Q: The target is a bacterial cold-shock domain (CSD) protein with this sequence: MATQSGTVKWFNAERGFGFVVPDDDGADLLVERVDLLEQRDDRLLRQGRRVDFEVVVGAKGPQARRVRRPVDSLDGECFG

The starting antibody Fv is: VH: QITLKESGPTLVKPTQTLTLTCTFSGFSLDEGIVGVSWIRQPPGKALEWLASILWNDYKGYNPSLKSRLTVTKDTSKNQVVLTMTNMDPVDTATYYCARILLEGFDYWGQGTLVTVSS VL: DIQMTQSPSSLSTSVGDRVTITCRASQDIDSELAWYQQKPGKAPKLLIYDADKLQSGVASRFSGSGSGTDFTFTISSLQPEDVATYFCQQLYGVPVTFGQGTKLEIK

In silico complex, binder last:
């Protein structure tokens, strides 16, 4: 599965699911807590966060799996 | 109270097109993460998923039947319509519509038996 | 397609007995598995979702366990009203697929 990138639209931590908007103008992708590569990293799914993932078309529609921080992410750095 | 009900013909001749309507109440396809799916059960056999249509207009089809299936929705009427072309006697089954959530199929219609014969 | 294989295909036992039914997936489906009860002439009823979570309104004698490929459904103490066919269903991939069912009867 090719790695794709997108932006967290929202995530409901109590219900354990949310959505990611893929960069390629595809449909919003379901993400569930079990889809996180590191399942306890709820901070990854804050609205507006950039994420990498693999797309699977499952029984509940298109879904992001193995959701993780982007490889080239730089925490807190600003570019002038 | 959530209900779903299938309607349409119960007898279809081979090669004809089957059109089934699912009318539901107690929820709406524009309210949250929800969909309606069509599932059939041939007499004495396992359930077989046919198609789903979701609140966000995603449509999923069983790949083995995709060329014969079309699913559409009319959210204002709380209806979902399945069209299945080129019916054959092996398609004789009870056809269900069901609500699909993240948890699975939590509410089902009573089902309608569709018989395909000459 | 992900194949779901149930065991046993039928089971006859006594009221009060513990019932165990297994379901095997042909590939890893994580915990995306549900269990349903279907009585003759009726639509299925969802009992267990996400392999081990009890659906609202379902009696606590029903439970599920497992992940990956091997799953178990248990009735802790069989009641007369539990006579039915039980089947598993994976929600991981497309197509959605169901087990062939286990017919449960009382001796």
């Amino acid at each position: 599965m090719a790695t794709q990138s997108g932006t967290v639209k929202w995530f409901n931590a109590e219900r354990g699911f949310g959505f990611v908007v893929p960069d390629d103008d595809g449909a919003d992708l379901l993400v569930e807590r079990v889809d996180l590569l590191e399942q306890r990293d709820d901070r990854l799914l804050r609205q507006g966060r950039r994420v990498d993932f693999e797309v699977v078309v499952g029984a509940k529609g298109p879904q992001a799996r193995r959701v993780r921080r982007p490889v080239d992410s730089l925490d807190g750095e600003c570019f002038g | 109270q959530i209900t779903l009900k299938e309607s349409g013909p119960t007898l279809v001749k081979p090669t004809q097109t089957l059109t089934l309507t699912c009318t539901f109440s107690g929820f709406s396809l524009d309210e949250g993460i929800v969909g309606v799916s069509w599932i059939r059960q041939p007499p004495g056999k396992a359930l077989e998923w046919l198609a789903s249509i979701l609140w966000n207009d995603y449509k999923g089809y069983n790949p083995s039947l995709k060329s014969r299936l079309t699913v559409t929705k009319d959210t204002s009427k709380n209806q979902v319509v399945l069209t299945m072309t080129n019916m054959d006697p092996v398609d004789t089954a009870t056809y269900y519509c069901a609500r699909i959530l993240l948890e699975g199929f939590d509410y089902w219609g009573q089902g309608t038996l569709v018989t395909v014969s000459s | 397609d992900i194949q779901m294989t149930q065991s046993p295909s039928s089971l006859s036992t006594s009221v009060g007995d513990r019932v165990t039914i297994t379901c095997r997936a042909s590939q890893d489906i994580d915990s995306e598995l549900a269990w349903y009860q279907q009585k003759p002439g009726k639509a299925p009823k969802l009992l267990i979702y996400d392999a081990d979570k009890l659906q609202s309104g379902v009696a606590s004698r029903f439970s599920g366990s497992g992940s990956g490929t091997d799953f178990t459904f248990t009735i802790s103490s069989l009641q007369p009203e539990d006579v039915a066919t039980y089947f598993c269903q994976q929600l991981y991939g497309v197509p959605v697929t169901f087990g062939q069912g286990t017919k449960l009867e009382i001796k």

Where do they meet?

A: VH covers target Phe17, Phe19 and Leu30, both chains meet the target loop from Gly58 to Gly61, and VL reaches target Glu32 and Arg65. Numbering is sequential along each chain. All structures and changes in binding here are computed, not measured.

Q: With the starting Fv as the template, what does VH p.Ile33Leu + VH p.Tyr58Asn + VL p.Val94Ile do?

A: It is predicted to be damaging. In the template, VH Ile33 lies against target Phe17 and Phe19, VH Tyr58 against target Val57, Gly61 and Pro62, and VL Val94 against target Gly58. Losing the tyrosine ring may matter, but the candidate cannot be placed reliably.

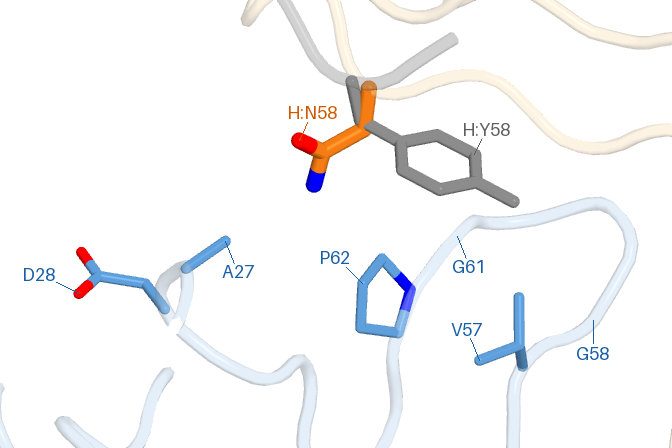
VH p.Tyr58Asn, with the old side chain gray, the new one orange, and target residues including Val57, Gly61 and Pro62 blue. These views use one predicted model apiece and draw its polar contacts as dashes; only those that persist from model to model count as bonds in the text.

Q: And VH p.Leu54Gln + VL p.Tyr92Glu?

A: This pair is also predicted to be damaging. VH Leu54 normally rests on target Lys60, while VL Tyr92 has packing and a backbone hydrogen bond with target Arg65. The new arrangement is uncertain, but an acid near that arginine apparently cannot compensate for what is removed.

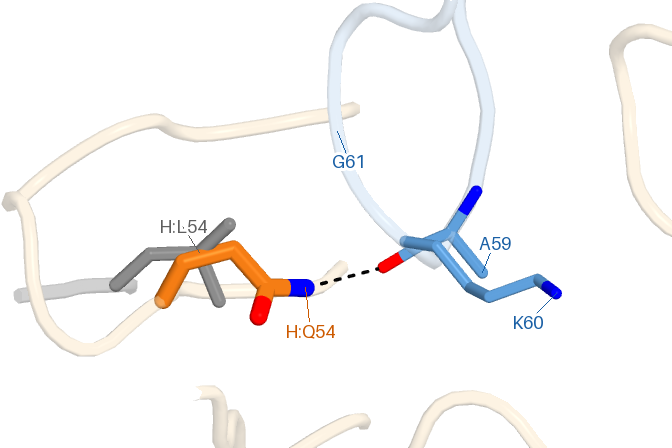
VH p.Leu54Gln beside target Ala59, Lys60 and Gly61.

Q: What about VL p.Leu91Phe + VL p.Gly93Tyr?

A: They are predicted to be tolerated, without gain, so the template stays. VL Phe91 keeps leucine's contact with target Lys60 and adds Ala59. Neither glycine nor tyrosine at VL 93 steadily touches the target.

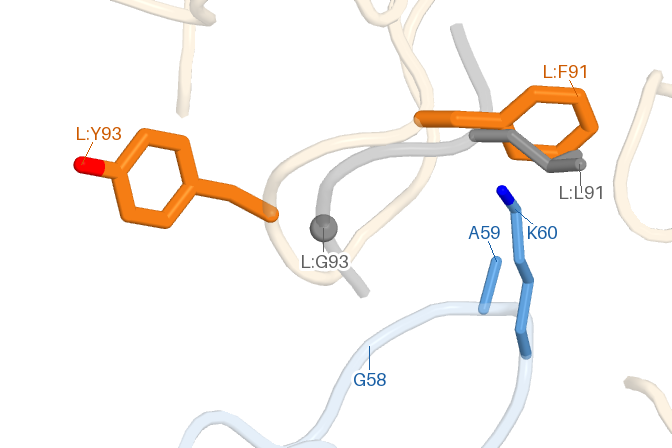
VL p.Leu91Phe + VL p.Gly93Tyr near target Gly58, Ala59 and Lys60.

Q: How does VH p.Tyr58Met + VL p.Tyr92Trp fare?

A: The candidate is predicted to be damaging. It replaces the tyrosines lying against target Pro62 and Arg65, and yields no dependable structure. Flexible methionine or bulkier tryptophan may fit less well, though neither can be singled out.

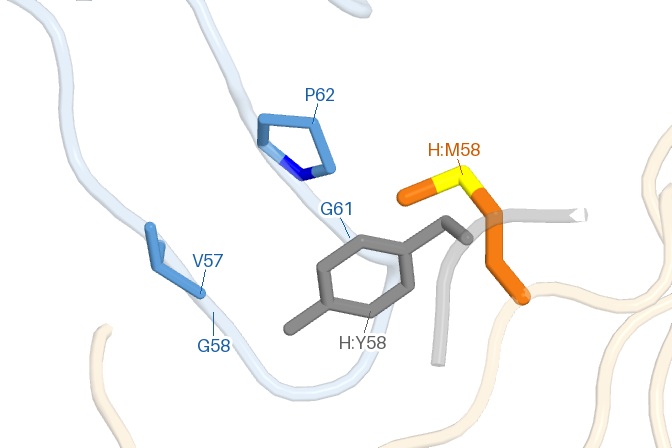
VH p.Tyr58Met beside target Val57, Gly58, Gly61 and Pro62.

Q: And VH p.Trp55Glu + VL p.Val96Ile?

A: Predicted binding hardly moves, so the pair is tolerated but not kept. VH Glu55 loses tryptophan's contact with target Phe19, suggesting that contact is dispensable. VL Ile96 sits on target Ala59, as valine does.

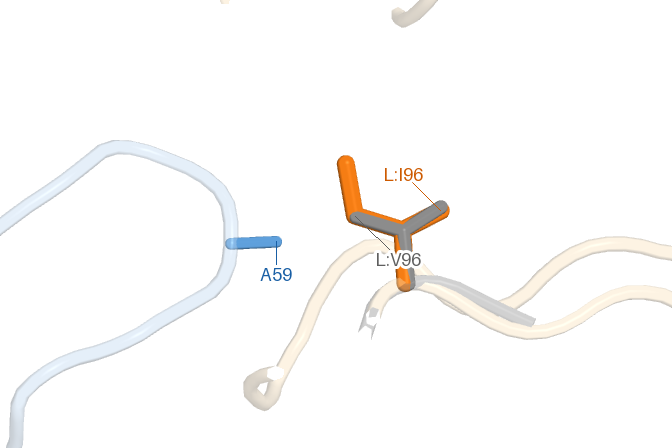
VL p.Val96Ile beside target Ala59.

Q: What happens with VH p.Trp55Tyr + VH p.Leu102Ile + VL p.Leu91Ser?

A: The set is predicted to be tolerated, leaving the template unchanged. VH Ile102 preserves packing against target Phe17 and Leu30 and the backbone hydrogen bond to Lys60, while VH Tyr55 only grazes target Phe19. VL Ser91 trades contact with target Lys60 for a backbone hydrogen bond to Arg65, and VH Ser52 gains a hydrogen bond to target Ala59.

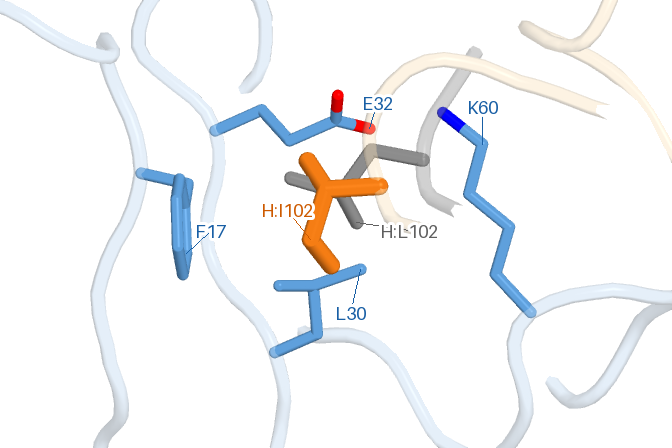
VH p.Leu102Ile among target Phe17, Leu30, Glu32 and Lys60.

Q: What about VH p.Leu102Val + VL p.Ser31Ile?

A: This candidate is predicted to be advantageous and becomes the template. VH Val102 keeps leucine's contacts and adds target Glu32. VL Ile31 reaches target Val34, where serine has no steady partner, and VH Ile33 picks up target Trp10. Extra hydrophobic burial is a plausible cause, though the two mutations cannot be separated.

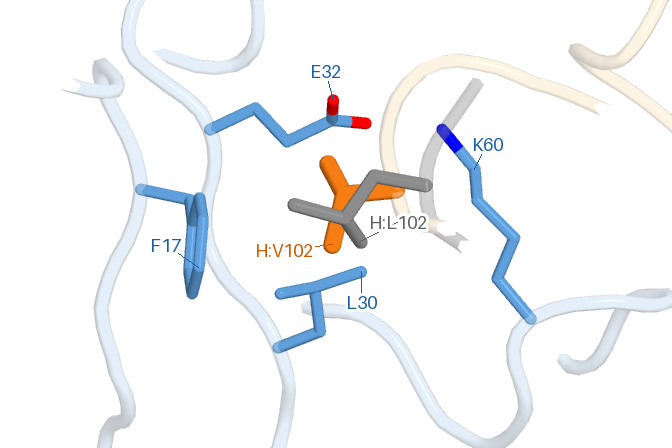
VH p.Leu102Val among target Phe17, Leu30, Glu32 and Lys60.

Q: And VH p.Ile100Leu + VH p.Glu103Lys + VL p.Val94Leu?

A: Together they are predicted to be damaging. Reversing the charge at VH 103 removes a salt bridge to target Arg15, a likely cost. Target Ala59 also loses VH Trp49 and most of its contact with VH 100, although VL Leu94 and Leu91 now reach it.

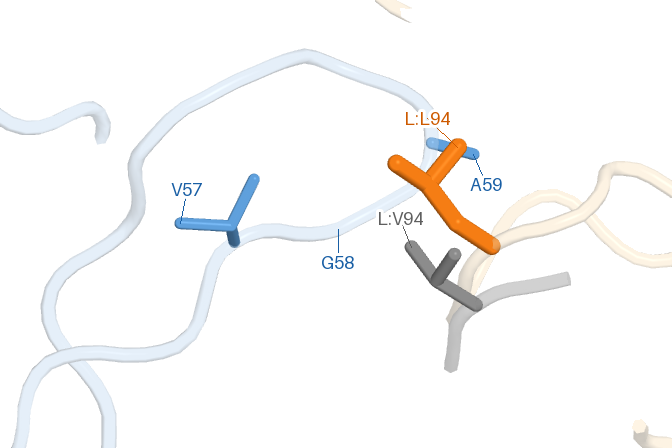
VL p.Val94Leu beside target Val57, Gly58 and Ala59.

Q: How does VH p.Val102Thr + VL p.Tyr92Glu compare?

A: It is predicted to be damaging. Threonine brings a hydroxyl where VH Val102 meets target Phe17 and Leu30, and glutamate removes the VL ring lying on target Arg65. Either could weaken packing, but there is no trustworthy model of the new contacts.

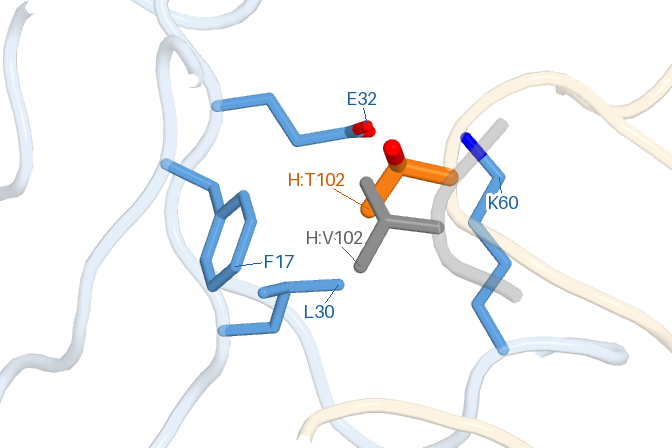
VH p.Val102Thr among target Phe17, Leu30, Glu32 and Lys60.

Q: What does VH p.Leu101Glu + VH p.Val102Asp do?

A: This pair is predicted to be severely damaging. VH Leu101 only brushes target Lys60, but VH Val102 lies against target Phe17, Leu30 and Glu32. Aspartate there would presumably bury a charge beside another acid, although the candidate's placement is unresolved.

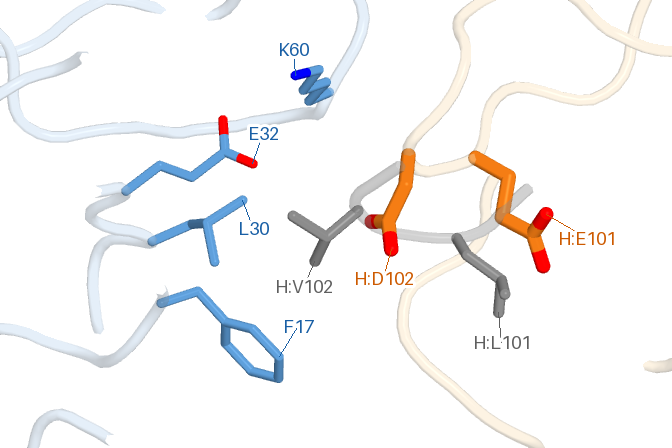
VH p.Leu101Glu + VH p.Val102Asp near target Phe17, Leu30, Glu32 and Lys60.

Q: And VH p.Ile100Ala + VH p.Val102Tyr?

A: The prediction is again strongly damaging. Alanine shortens the side chain resting on target Ala59, while tyrosine adds bulk by target Phe17 and Leu30. Without a reliable structure, lost packing and crowding both remain possible.

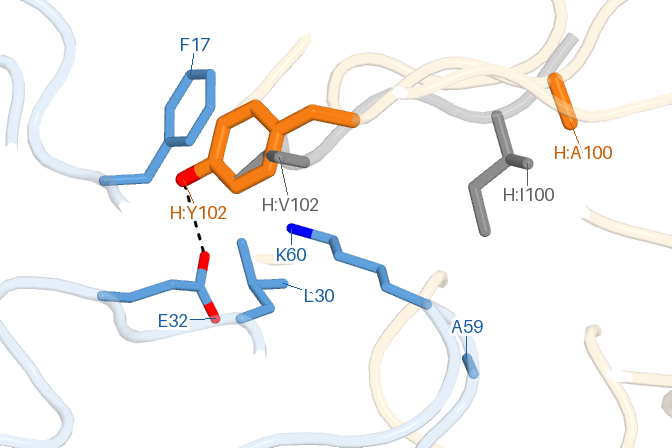
VH p.Ile100Ala + VH p.Val102Tyr near target Phe17, Leu30 and Ala59.

Q: What about VH p.Gly32Ile + VH p.Val102Leu?

A: They are predicted to be advantageous, and both enter the template. Unlike glycine, VH Ile32 covers target Trp10 and Phe19, aromatic faces that suit a branched hydrocarbon. VH Leu102 keeps valine's packing partners, though not its backbone hydrogen bond in this model, and VL Glu32 gains a salt bridge to target Arg65. The new packing may outweigh VH Ile33 leaving target Trp10 and VH Glu103 leaving target Arg15.

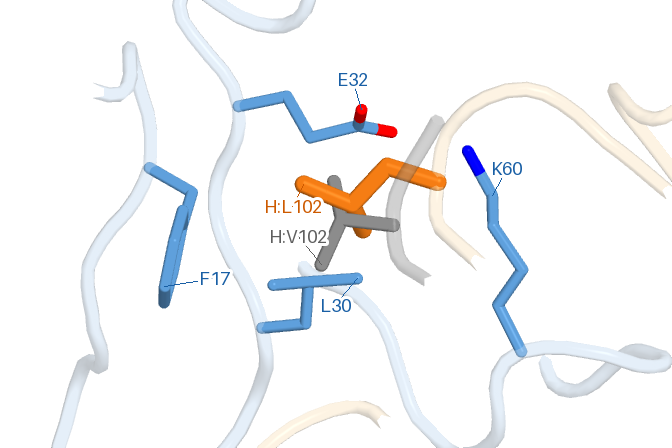
VH p.Val102Leu among target Phe17, Leu30, Glu32 and Lys60.

Q: How does VL p.Asp30Ser + VL p.Glu32Tyr + VL p.Gly93Lys fare?

A: It is predicted to be strongly advantageous and becomes the template. VL Glu32 forms salt bridges with target Lys60 and Arg65, but sits close to the target acids Glu32 and Asp35. VL Tyr32 instead hydrogen-bonds to both acids and target Gln63, and packs against the acids, Val34 and Arg65. Replacing repulsion with a neutral, polar ring probably helps, though its share is not isolated.

VL Ser30 gives up a salt bridge to target Arg40, while VL Lys93 and Tyr92 settle on target Val56. VL Leu91 shifts from target Lys60 to Ala59, where the two backbones hydrogen-bond.

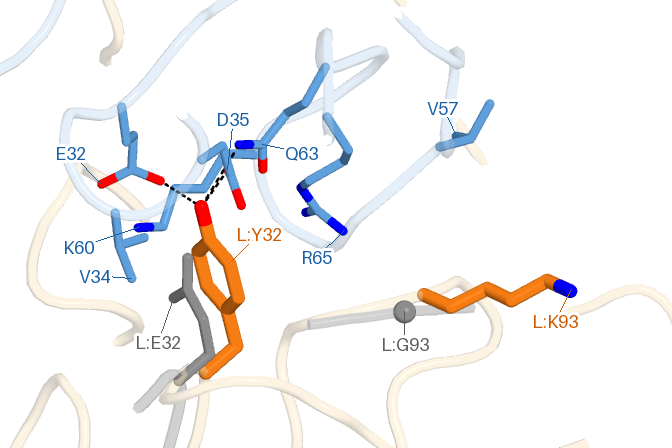
VL p.Glu32Tyr + VL p.Gly93Lys near target Glu32, Val34, Asp35, Gln63 and Arg65.

Q: And VH p.Ser52Met + VH p.Leu102Tyr?

A: The pair is predicted to be tolerated and is not carried forward. VH Tyr102 loses packing with target Phe17, Leu30 and Glu32, but keeps the backbone hydrogen bond to Lys60 that this template has regained. VH Met52 contacts target Ala59 more fully than serine, perhaps compensating. Tyrosine at VH 102 is therefore not always costly.

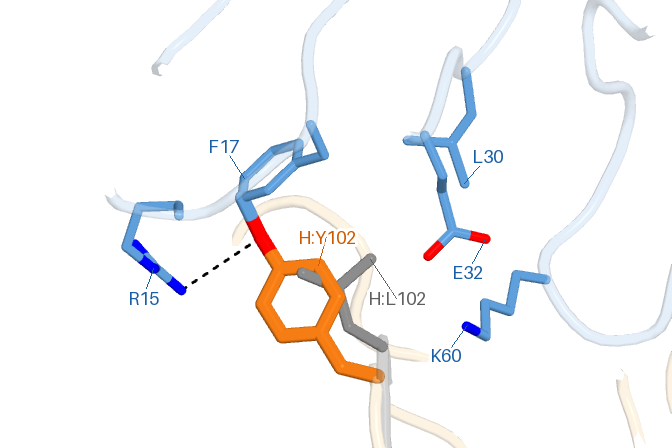
VH p.Leu102Tyr near target Arg15, Phe17, Leu30, Glu32 and Lys60.

Q: What happens with VH p.Leu102Ile + VL p.Lys93Ile?

A: They too are predicted to be tolerated, and the template stands. VH Ile102 holds target Phe17 and Leu30 but not Glu32. VL Ile93 meets target Val56 as lysine does, suggesting the charge is unnecessary, while VL Tyr92 loses that valine.

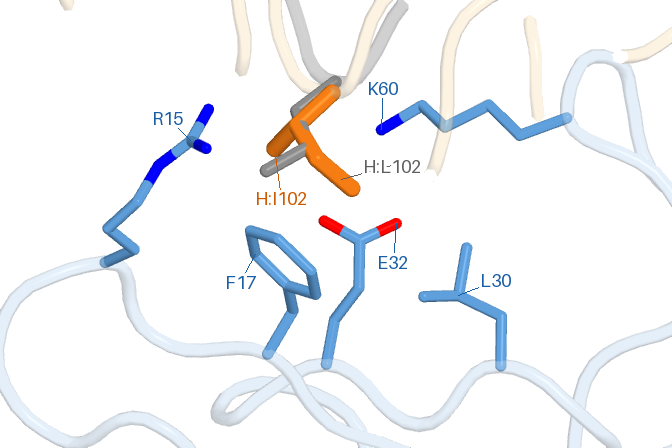
VH p.Leu102Ile near target Arg15, Phe17, Leu30, Glu32 and Lys60.

Q: What about VH p.Leu102Gln + VL p.Tyr32Met + VL p.Tyr92Phe?

A: This set is predicted to be severely damaging. VL Met32 retains some packing but loses the hydrogen bonds to target Glu32, Asp35 and Gln63. VH Gln102 leaves target Leu30 and bonds to the Arg15 backbone, and VL Leu91 lets go of target Ala59. VL Phe92 keeps tyrosine's contacts, so the other mutations seem likelier causes.

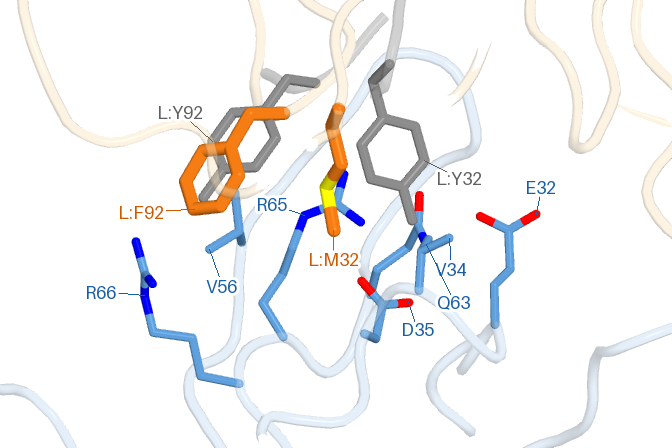
VL p.Tyr32Met + VL p.Tyr92Phe near target Glu32, Asp35, Val56, Gln63 and Arg65.

Q: And VH p.Ser52Asp + VL p.Tyr92Thr + VL p.Val96Leu?

A: A strongly damaging effect is predicted. VL Thr92 keeps the backbone hydrogen bond to target Arg65 but loses packing against it and Val56, and VL Tyr32 loses its bond to target Gln63. VH Asp52 still skims target Ala59, and VL Leu96 still rests on it. The missing ring may be responsible, as may the added charge.

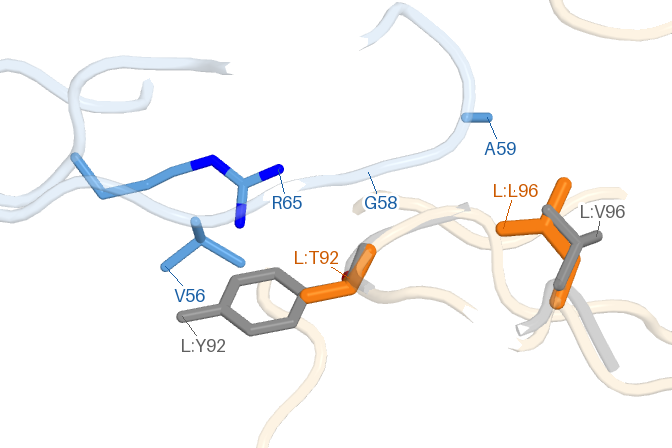
VL p.Tyr92Thr + VL p.Val96Leu near target Val56, Gly58, Ala59 and Arg65.

Q: Which candidate ranks highest overall?

A: The one carrying VH p.Gly32Ile + VL p.Asp30Ser + VL p.Ser31Ile + VL p.Glu32Tyr + VL p.Gly93Lys, with VH 102 back at leucine. It is predicted to bind far better than the start, with a confidently modelled interface.

Its sequence is: VH: QITLKESGPTLVKPTQTLTLTCTFSGFSLDEIIVGVSWIRQPPGKALEWLASILWNDYKGYNPSLKSRLTVTKDTSKNQVVLTMTNMDPVDTATYYCARILLEGFDYWGQGTLVTVSS VL: DIQMTQSPSSLSTSVGDRVTITCRASQDISIYLAWYQQKPGKAPKLLIYDADKLQSGVASRFSGSGSGTDFTFTISSLQPEDVATYFCQQLYKVPVTFGQGTKLEIK

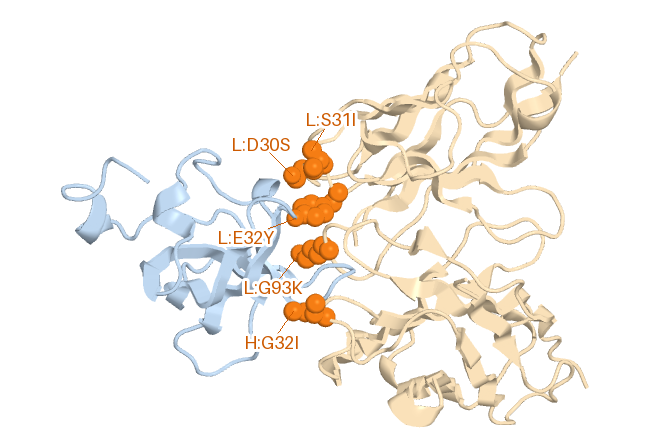
The whole final complex, with the target pale blue, the binder pale orange and side chains that differ from the start as orange spheres.

Q: What does this target want from a binder?

A: The predictions favor aliphatic side chains at VH 32, 33 and 102, covering target Trp10, Phe17, Phe19 and Leu30. Leucine, isoleucine and valine all serve at VH 102. They also favor isoleucine at VL 31 against target Val34, and a hydrogen-bonding tyrosine at VL 32 beside target Glu32 and Asp35. Tyrosines at VL 92 and VH 58 cover target Arg65 and Pro62 respectively, while VH Ile100 and VL Leu91, Val94 and Val96 enclose the loop around target Ala59.

They disfavor an acid at VL 32, threonine, aspartate or glutamine at VH 102, lysine at VH 103, and replacing VL Tyr92 or VH Tyr58. Because every candidate combines mutations, each of these preferences remains an inference.